The starting design is a 65-residue minibinder that lays two helices against the strands and loops of a putative lipocalin from Rhipicephalus.

Target sequence: MGAILTRPVSICEMKRFVNTSERIWTVKSTNPAHVSCLFDIKRSINQGFIIYNRTFYFGRRRSSVPLRGVFHTGDPSWMITTTLDRLPYSIESFLYTNWNCSCAVVKVLAINRGRIVYYDLRVRNSSVKFNIDLGCKRQFHWFAGLGKLIYTSKCQRILYVEK

Starting binder: MSRSARREAELRREIREVFERFNEARDDPDGDGAEADRLAIRLKALFLELAEAEERADDDDDDDD

Predicted starting complex, target first:
């Protein structure tokens, strides 16, 4: 029998973290894809699901994908994501969220063939410019190591210009 | 095709099949959500098995060559 790891209990839940009008940036990720300035914006949420747009840049090319995150009653820490046509996209497991819901560490089980499992450090826009919570940074490092930076301060200007 | 690659292909096929049943259960206006929750748990288990199969690919490739 292997060792049982004790991890910090999350102060906020996945549904509370994603239920915001703020942009949620992916600051670091172990996803091998070469994307930058990745953020999610909620469009709607109810008891059963969330609809959100995921926007990212691949080089100079901007892409935006509408996604549907489906909740279930058995375990509030994860969701199944689909396209709006309800085709499978991934499973997102929120391994850690900090006390004021400003950041989260998310394990992504993607269905694509390039990289199936990766970890994200996600941060609400109001926190990304200043000090990212040490708890989230430590938890990301614990699960994922260094990761790759996806967000830089230039990302704020890209949003402004792209209007 | 290696043993790991065959397992991955089988898991991806099963995930898509279970996903169709999951969507049907979510659409059932008479359902209480229990079947959809059961299928969601199964989908998560299948995704975890897929991730494990990918991790084993390097360990198994020498034996399968």
């Amino acid at each position: 029998m292997g060792a049982i790891l004790t991890r910090p209990v999350s102060i906020c839940e996945m549904k509370r973290f994603v239920n915001t009008s703020e942009r949620i940036w992916t600051v670091k990720s172990t996803n091998p894809a070469h994307v930058s300035c990745l953020f999610d914006i909620k469009r709607s949420i109810n008891q059963g699901f969330i609809i959100y747009n995921r926007t990212f840049y691949f080089g100079r090319r901007r892409s935006s994908v509408p996604l549907r995150g489906v909740f279930h009653t058995g375990d509030p820490s994860w969701m199944i994501t689909t396209t709006l046509d309800r085709l499978p996209y991934s499973i997102e497991s929120f391994l850690y969220t900090n006390w004021n819901c400003s950041c989260a560490v998310v394990k992504v089980l993607a269905i694509n063939r390039g990289r199936i499992v990766y970890y994200d450090l996600r941060v609400r826009n109001s926190s990304v410019k200043f000090n990212i919570d040490l708890g989230c940074k430590r938890q990301f490092h614990w699960f994922a190591g260094l990761g790759k930076l996806i967000y830089t301060s230039k990302c704020q200007r890209i949003l402004y210009v792209e209007k | 095709m290696s043993r790991s690659a065959r397992r991955e292909a089988e898991l991806r096929r099963e995930i898509r099949e279970v996903f169709e049943r999951f969507n049907e259960a979510r659409d059932d206006p008479d359902g209480d959500g229990a079947e959809a929750d059961r299928l969601a748990i199964r989908l998560k288990a299948l995704f975890l098995e897929l991730a494990e199969a990918e991790e084993r690919a390097d360990d198994d490739d020498d034996d399968d060559d």

On helix 1, Phe19 and Phe22 cover target Val70, Ile80, Thr82 and Pro88, while Asn23 and Asp27 hold target Arg86. On helix 2, Ala40 and Lys44 meet target Trp78, and Phe47 rests on target Ile91, Leu109 and Ile111. Every structure and binding outcome here comes from prediction, not measurement. Each variant edits the parent, the best binder so far.

## Variant 1: Lys44→Phe

Lys44, on helix 2, lies against target Trp78 and Ile91. The Lys44→Phe edit is predicted to compromise affinity severely. No reliable binding pose emerges; a rigid ring may fit poorly where a flexible, charged chain lay. The edit is dropped.

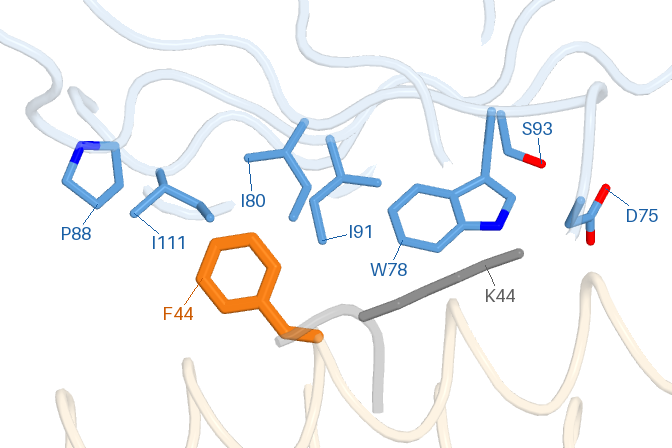
Lys44→Phe, old side chain gray and new orange, with target residues including Trp78 and Ile91 in blue. These views use one predicted model apiece and draw its polar contacts as dashes; some don't hold up in repeat predictions, and the text doesn't count them.

## Variant 2: Asp27→Gln

Asp27, on helix 1, forms a salt bridge with target loop residue Arg86. Owing to Asp27→Gln, the modelled complex weakens. The binder's placement becomes uncertain, plausibly because a neutral amide cannot replace the charge pairing. Asp27 stays.

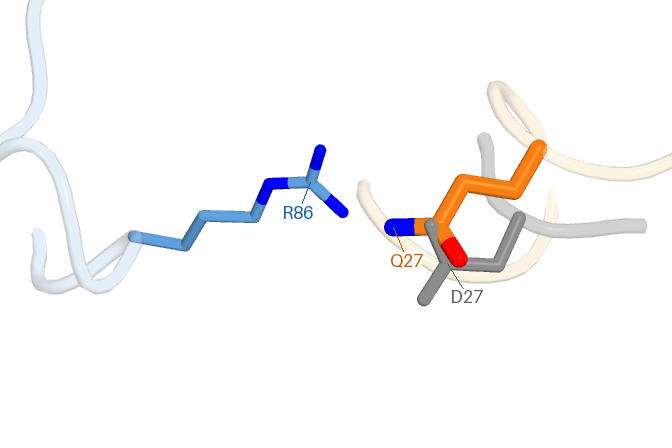
Asp27→Gln beside target Arg86.

## Variant 3: Gly31→Ser, Lys44→Phe, Ala53→Val, Glu54→Met

Gly31 in the binder's loop and Ala53 on helix 2 have no steady target contact. Lys44 touches target Trp78 and Ile91, and Glu54 touches target Ile116. Predicted verdict on this variant: a greatly impaired binder. It cannot be placed with confidence. Lys44→Phe, damaging alone, could be explanation enough, leaving the other effects unknown. The parent stands.

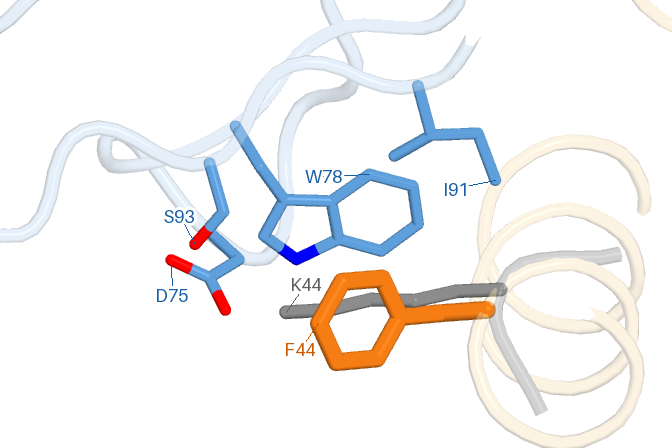
Lys44→Phe among target Asp75, Trp78, Ile91 and Ser93.

## Variant 4: Arg12→Val, Asp27→Asn, Phe47→Met, Glu54→Asp

On helix 1, Arg12 hydrogen-bonds to the target's Ile111 backbone and Asp27 pairs with target Arg86. On helix 2, Phe47 covers target Ile91, Leu109 and Ile111, and Glu54 meets target Ile116. As a variant of the parent, this is a far weaker predicted binder. No dependable pose results. Removing a hydrogen-bond donor, a salt bridge and an aromatic ring could each contribute. All four edits are dropped.

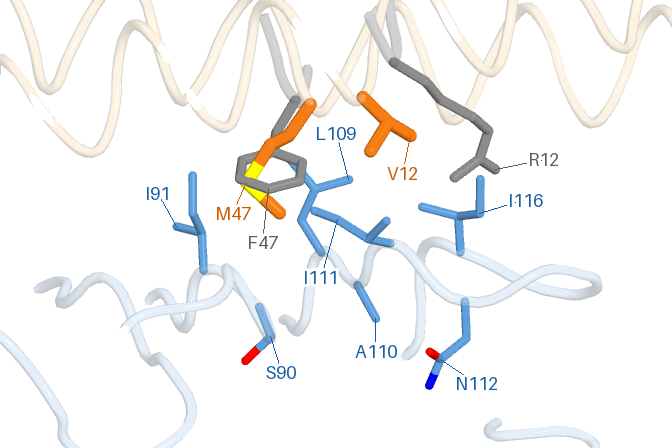
Phe47→Met and Arg12→Val near target Ile91, Leu109 and Ile111.

## Variant 5: Arg12→Glu, Arg26→Tyr, Phe47→Trp, Leu48→Trp

Arg12 bonds to the target backbone at Ile111; Arg26, also on helix 1, does so at Gly48 and Phe71, touching target Val70 and lying near target Arg68. Phe47 covers the target's Ile91 patch, sharing target Leu109 with Leu48. The four edits are predicted to compromise affinity. With the pose unresolved, lost backbone bonds and crowding by two indoles are only possible causes. The parent is unchanged.

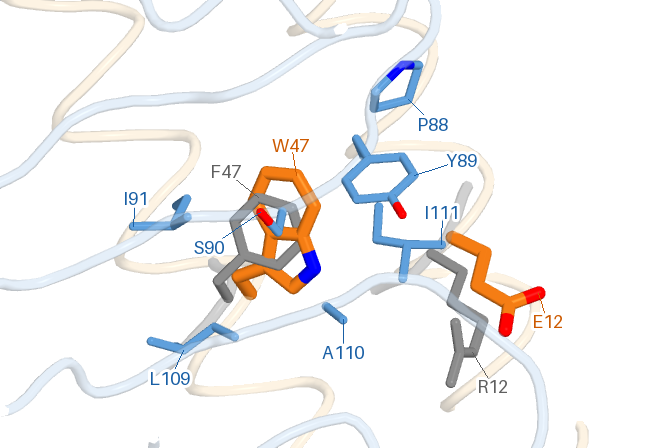
Phe47→Trp and Arg12→Glu near target Pro88, Ile91, Leu109 and Ile111.

## Variant 6: Ala40→Val

Ala40, on helix 2, sits against target Trp78. Owing to Ala40→Val, the computed complex weakens. No trustworthy arrangement is found. Valine branches right beside the backbone, which may be awkward where the helix approaches the target strand. The edit is not kept.

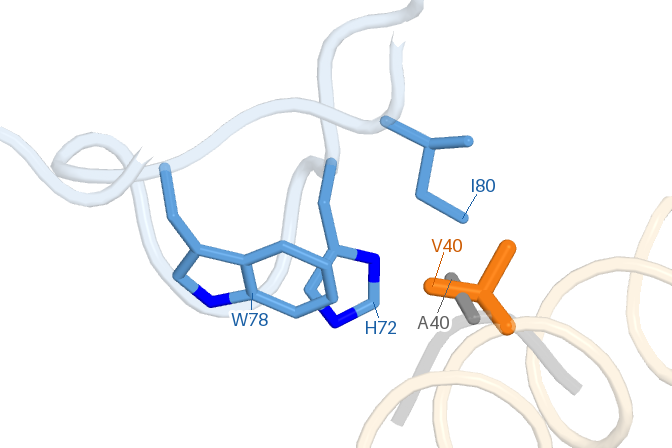
Ala40→Val with target His72, Trp78 and Ile80.

## Variant 7: Asn23→Val

Asn23, on helix 1, rests against target Arg86 and hydrogen-bonds with it, including to its backbone. Predicted verdict on Asn23→Val: an impaired binder. Its position on the target is unclear. Valine loses the amide and may also be too short and branched to compensate by packing along the arginine. Asn23 stays.

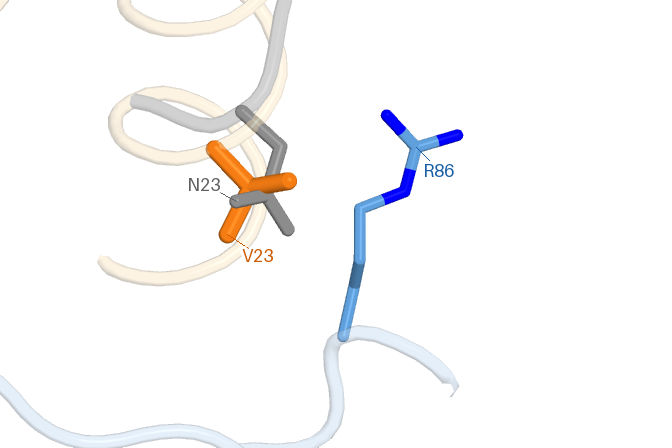
Asn23→Val beside target Arg86.

## Variant 8: Phe19→Val

Phe19, on helix 1, spans target Ile80, Thr82 and Pro88. As a variant of the parent, Phe19→Val is predicted to be a much stronger binder.

Val19 keeps only target Pro88, but Ile15 now reaches that proline too, Phe47 gains target Ala110, and Leu50 gains target Ile111. Arg26 escapes the like charge of target Arg68, while Leu43 and Lys44 lose target Ile80 and Ile91, respectively. The smaller side chain probably lets the helices settle more comfortably. This becomes the parent.

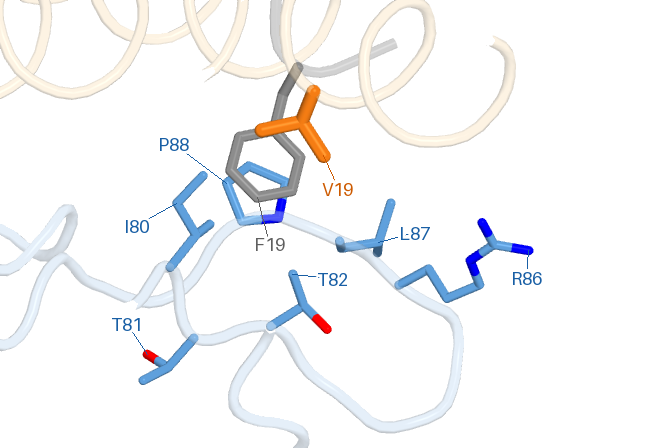
Phe19→Val with target Ile80, Thr82 and Pro88.

## Variant 9: Phe22→Trp

Phe22, on helix 1, covers target strand residues Val70 and Ile80. The Phe22→Trp edit boosts predicted affinity.

Trp22 has the same partners, and its broader ring likely covers them more fully. Leu43 regains target Ile80 and Asn23 adds a hydrogen bond to target Arg86. In exchange, Ala40 draws back from target His72, and Arg26 loses its bonds to the target backbone and approaches the positive target Arg86. Trp22 is carried forward.

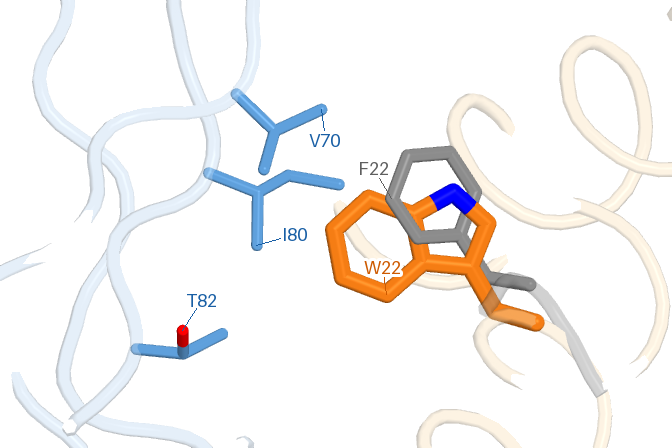
Phe22→Trp over target Val70, Ile80 and Thr82.

## Variant 10: Arg16→Tyr, Ala40→Met, Leu50→Arg, Glu54→Gln

Arg16, on helix 1, touches target Pro88. On helix 2, Ala40 grazes target His72, Trp78 and Ile80, while Leu50 and Glu54 lean on target Ile116, Glu54 also bonding to its backbone. Owing to these edits, the modelled complex strengthens.

Tyr16 spans target Pro88 and Ile111. Met40 nestles among target Phe71, His72, Trp78 and Ile80, its unbranched chain perhaps reaching where valine could not. Both still touching target Ile116, Arg50 hydrogen-bonds to the target backbone at Ala110, Ile111 and Asn112, and Gln54 at Gly114 and Ile116. Asp37 gains a bond to target His72, though Arg12 loses one to target Asn112, Asn23 loses its added bond, and Arg26 leaves target Val70. Fuller packing and backbone bonding probably help, but no edit can be credited alone. All four enter the parent.

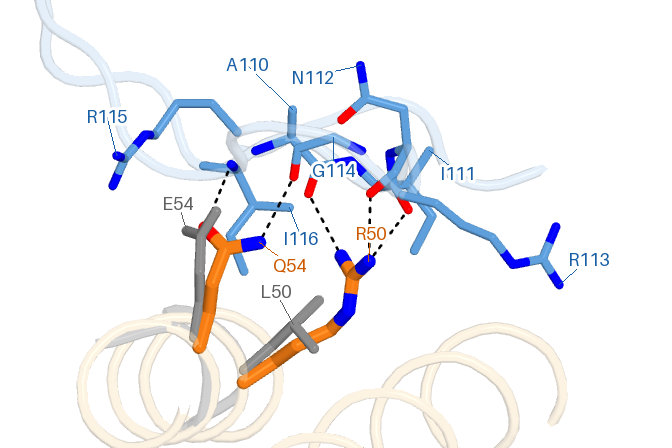
Glu54→Gln and Leu50→Arg along target Ala110 to Ile116.

## Variant 11: Lys44→Leu

In this parent, Lys44 touches only target Trp78. Predicted verdict on Lys44→Leu: a severely impaired binder. Leu44 keeps that contact and adds target Ile91, while Asp37 loses its bond to target His72 and Arg12 leaves target Arg113. These contacts hardly explain so large a drop. Since phenylalanine also fares badly, lysine's charge or flexibility may matter. Lys44 stays.

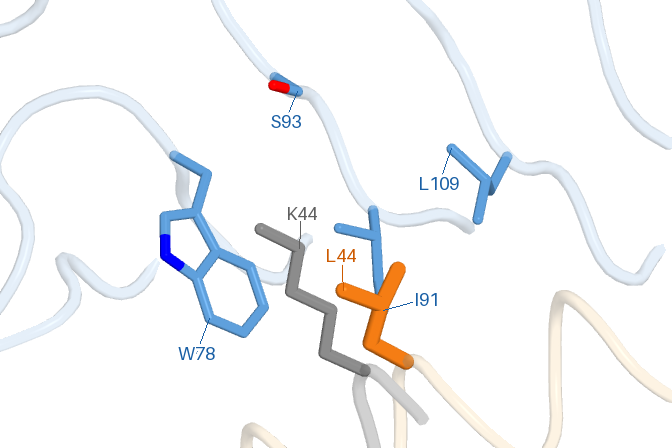
Lys44→Leu with target Trp78, Ile91, Ser93 and Leu109.

## Variant 12: Asn23→Leu

Asn23 still lies against target Arg86 and bonds to its backbone. As a variant of the parent, Asn23→Leu is expected to bind about equally well. Leu23 keeps the packing without the bond; Tyr16 gains target Leu87, and Arg26 shifts from target Arg86 to Val70. Leucine may compensate better than the shorter valine, although their parents differ. The edit is not adopted.

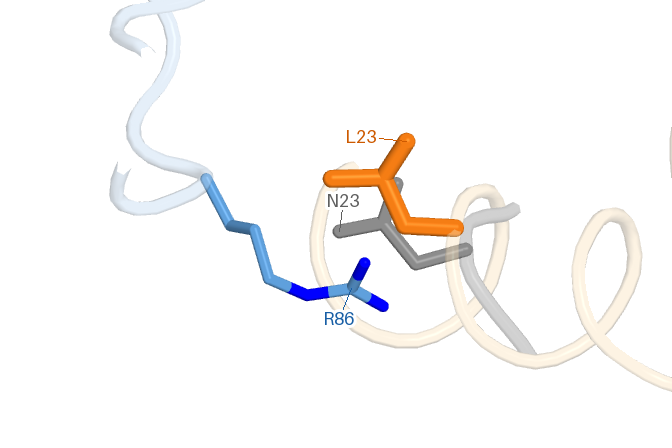
Asn23→Leu beside target Arg86.

## Variant 13: Ala36→Lys

Ala36, early in helix 2, makes no lasting target contact. The Ala36→Lys edit leaves predicted affinity about the same. Lys36 hydrogen-bonds to the target's Phe71 backbone, but neighbouring Asp37 now touches target His72 without bonding to it. Gain and loss may cancel. The parent stands.

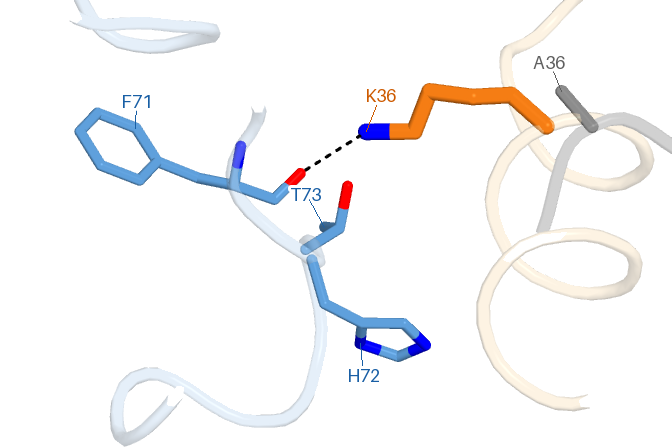
Ala36→Lys near target Phe71, His72 and Thr73.

## Variant 14: Asp58→Leu

Asp58, at the far end of helix 2, has no regular partner on the target. With Asp58→Leu, the computed complex holds much as before. Leu58 finds no partner either, suggesting that this position lies outside the interface. Asp58 is retained.

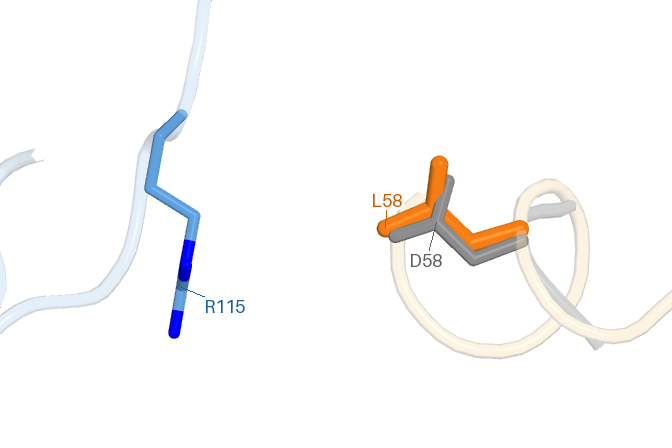
Asp58→Leu with target Arg115.

## Variant 15: Tyr16→Trp, Asp27→Glu, Leu48→Asn, Gln54→Thr

Tyr16 covers target Pro88 and Ile111, Asp27 pairs with target Arg86, Leu48 meets target Leu109, and Gln54 bonds to the target backbone at Gly114 and Ile116. Predicted verdict on this variant: an impaired binder.

Trp16 trades target Ile111 for Leu87, and Glu27 preserves the salt bridge. Asn48 only brushes target Leu109, while Thr54 touches target Ile116 without the backbone bonds. These last two losses are plausible causes, though neither is isolated. The edits are dropped.

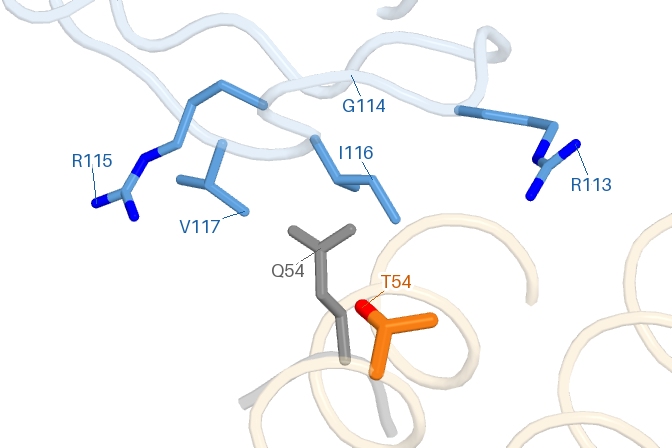
Gln54→Thr beside target Arg113 to Val117.

## Variant 16: Arg26→Met, Ile41→Phe, Leu43→Met, Leu48→Trp

Arg26 sits near the like charge of target Arg86. On helix 2, Ile41, Leu43 and Leu48 touch target His72, Ile80 and Leu109, respectively. The four edits compromise predicted affinity.

Met26 skims target Arg86. The other three keep their partners, and Phe41 adds target Trp78, but Met40 loses target Phe71. Extra bulk may disturb the seating of helix 2, though the contacts give no clear cause. The parent is unchanged.

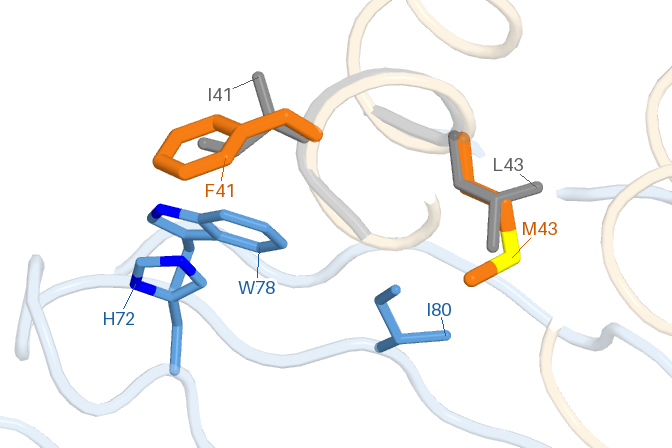
Ile41→Phe and Leu43→Met with target His72, Trp78 and Ile80.

## Variant 17: Ile41→Glu

Ile41 leans on target loop residue His72. As a variant of the parent, Ile41→Glu is predicted to be about as effective. Glu41 keeps the contact and adds a hydrogen bond, while Asp37 switches its bond from target His72 to Thr73. The histidine apparently just exchanges one acidic partner for another. Ile41 stays.

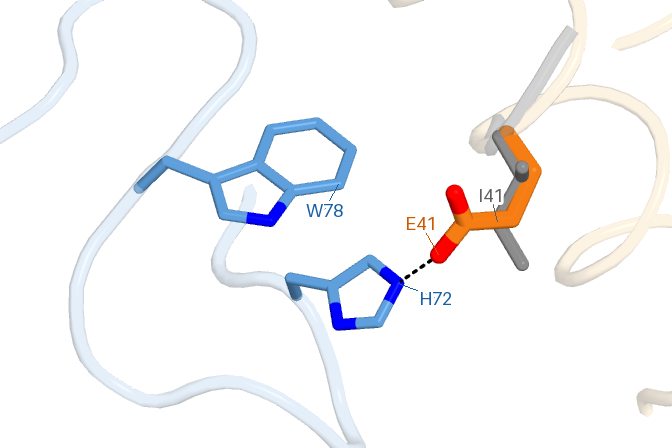
Ile41→Glu with target His72 and Trp78.

## The resulting design

The best design is variant 10, carrying Arg16→Tyr, Phe19→Val, Phe22→Trp, Ala40→Met, Leu50→Arg and Glu54→Gln. It is predicted to bind far better than the start, with a confidently modelled interface.

Final binder: MSRSARREAELRREIYEVVERWNEARDDPDGDGAEADRLMIRLKALFLERAEAQERADDDDDDDD

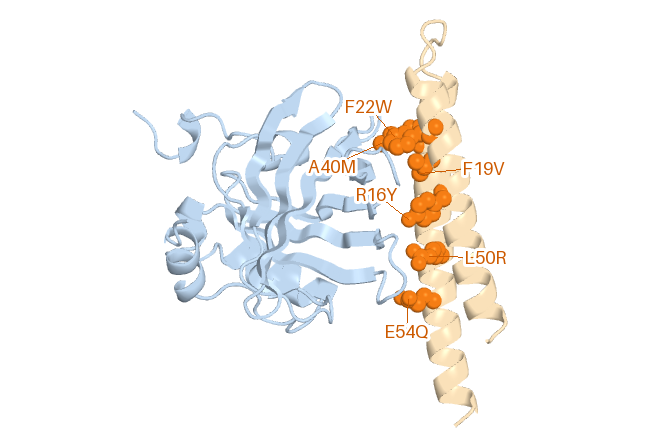
The final complex, target pale blue and binder pale orange, with side chains that differ from the start as orange spheres.

## What this target wants

On binder helix 1, the predictions favor a small hydrophobic residue at 19 against target Pro88 and a broad aromatic at 22 over target Val70 and Ile80. Target Arg86 is best met by an acid at 27, with asparagine or leucine at 23. On helix 2, lysine is favored at 44 beside target Trp78.

Support for the rest comes from combined edits: tyrosine at 16, a long flexible hydrophobe at 40, and long hydrogen-bond donors at 50 and 54 for the target backbone from Ala110 to Ile116. Binder Arg12, Phe47 and Leu48 hold the region around target Leu109 and Ile111 and appear worth keeping.

The predictions argue against hydrophobic replacements at 44, valine at 23 or 40, and neutralizing 27. New hydrogen bonds from 36 or 41 bring no net computed gain, and extra contacts alone do not reliably improve predicted binding.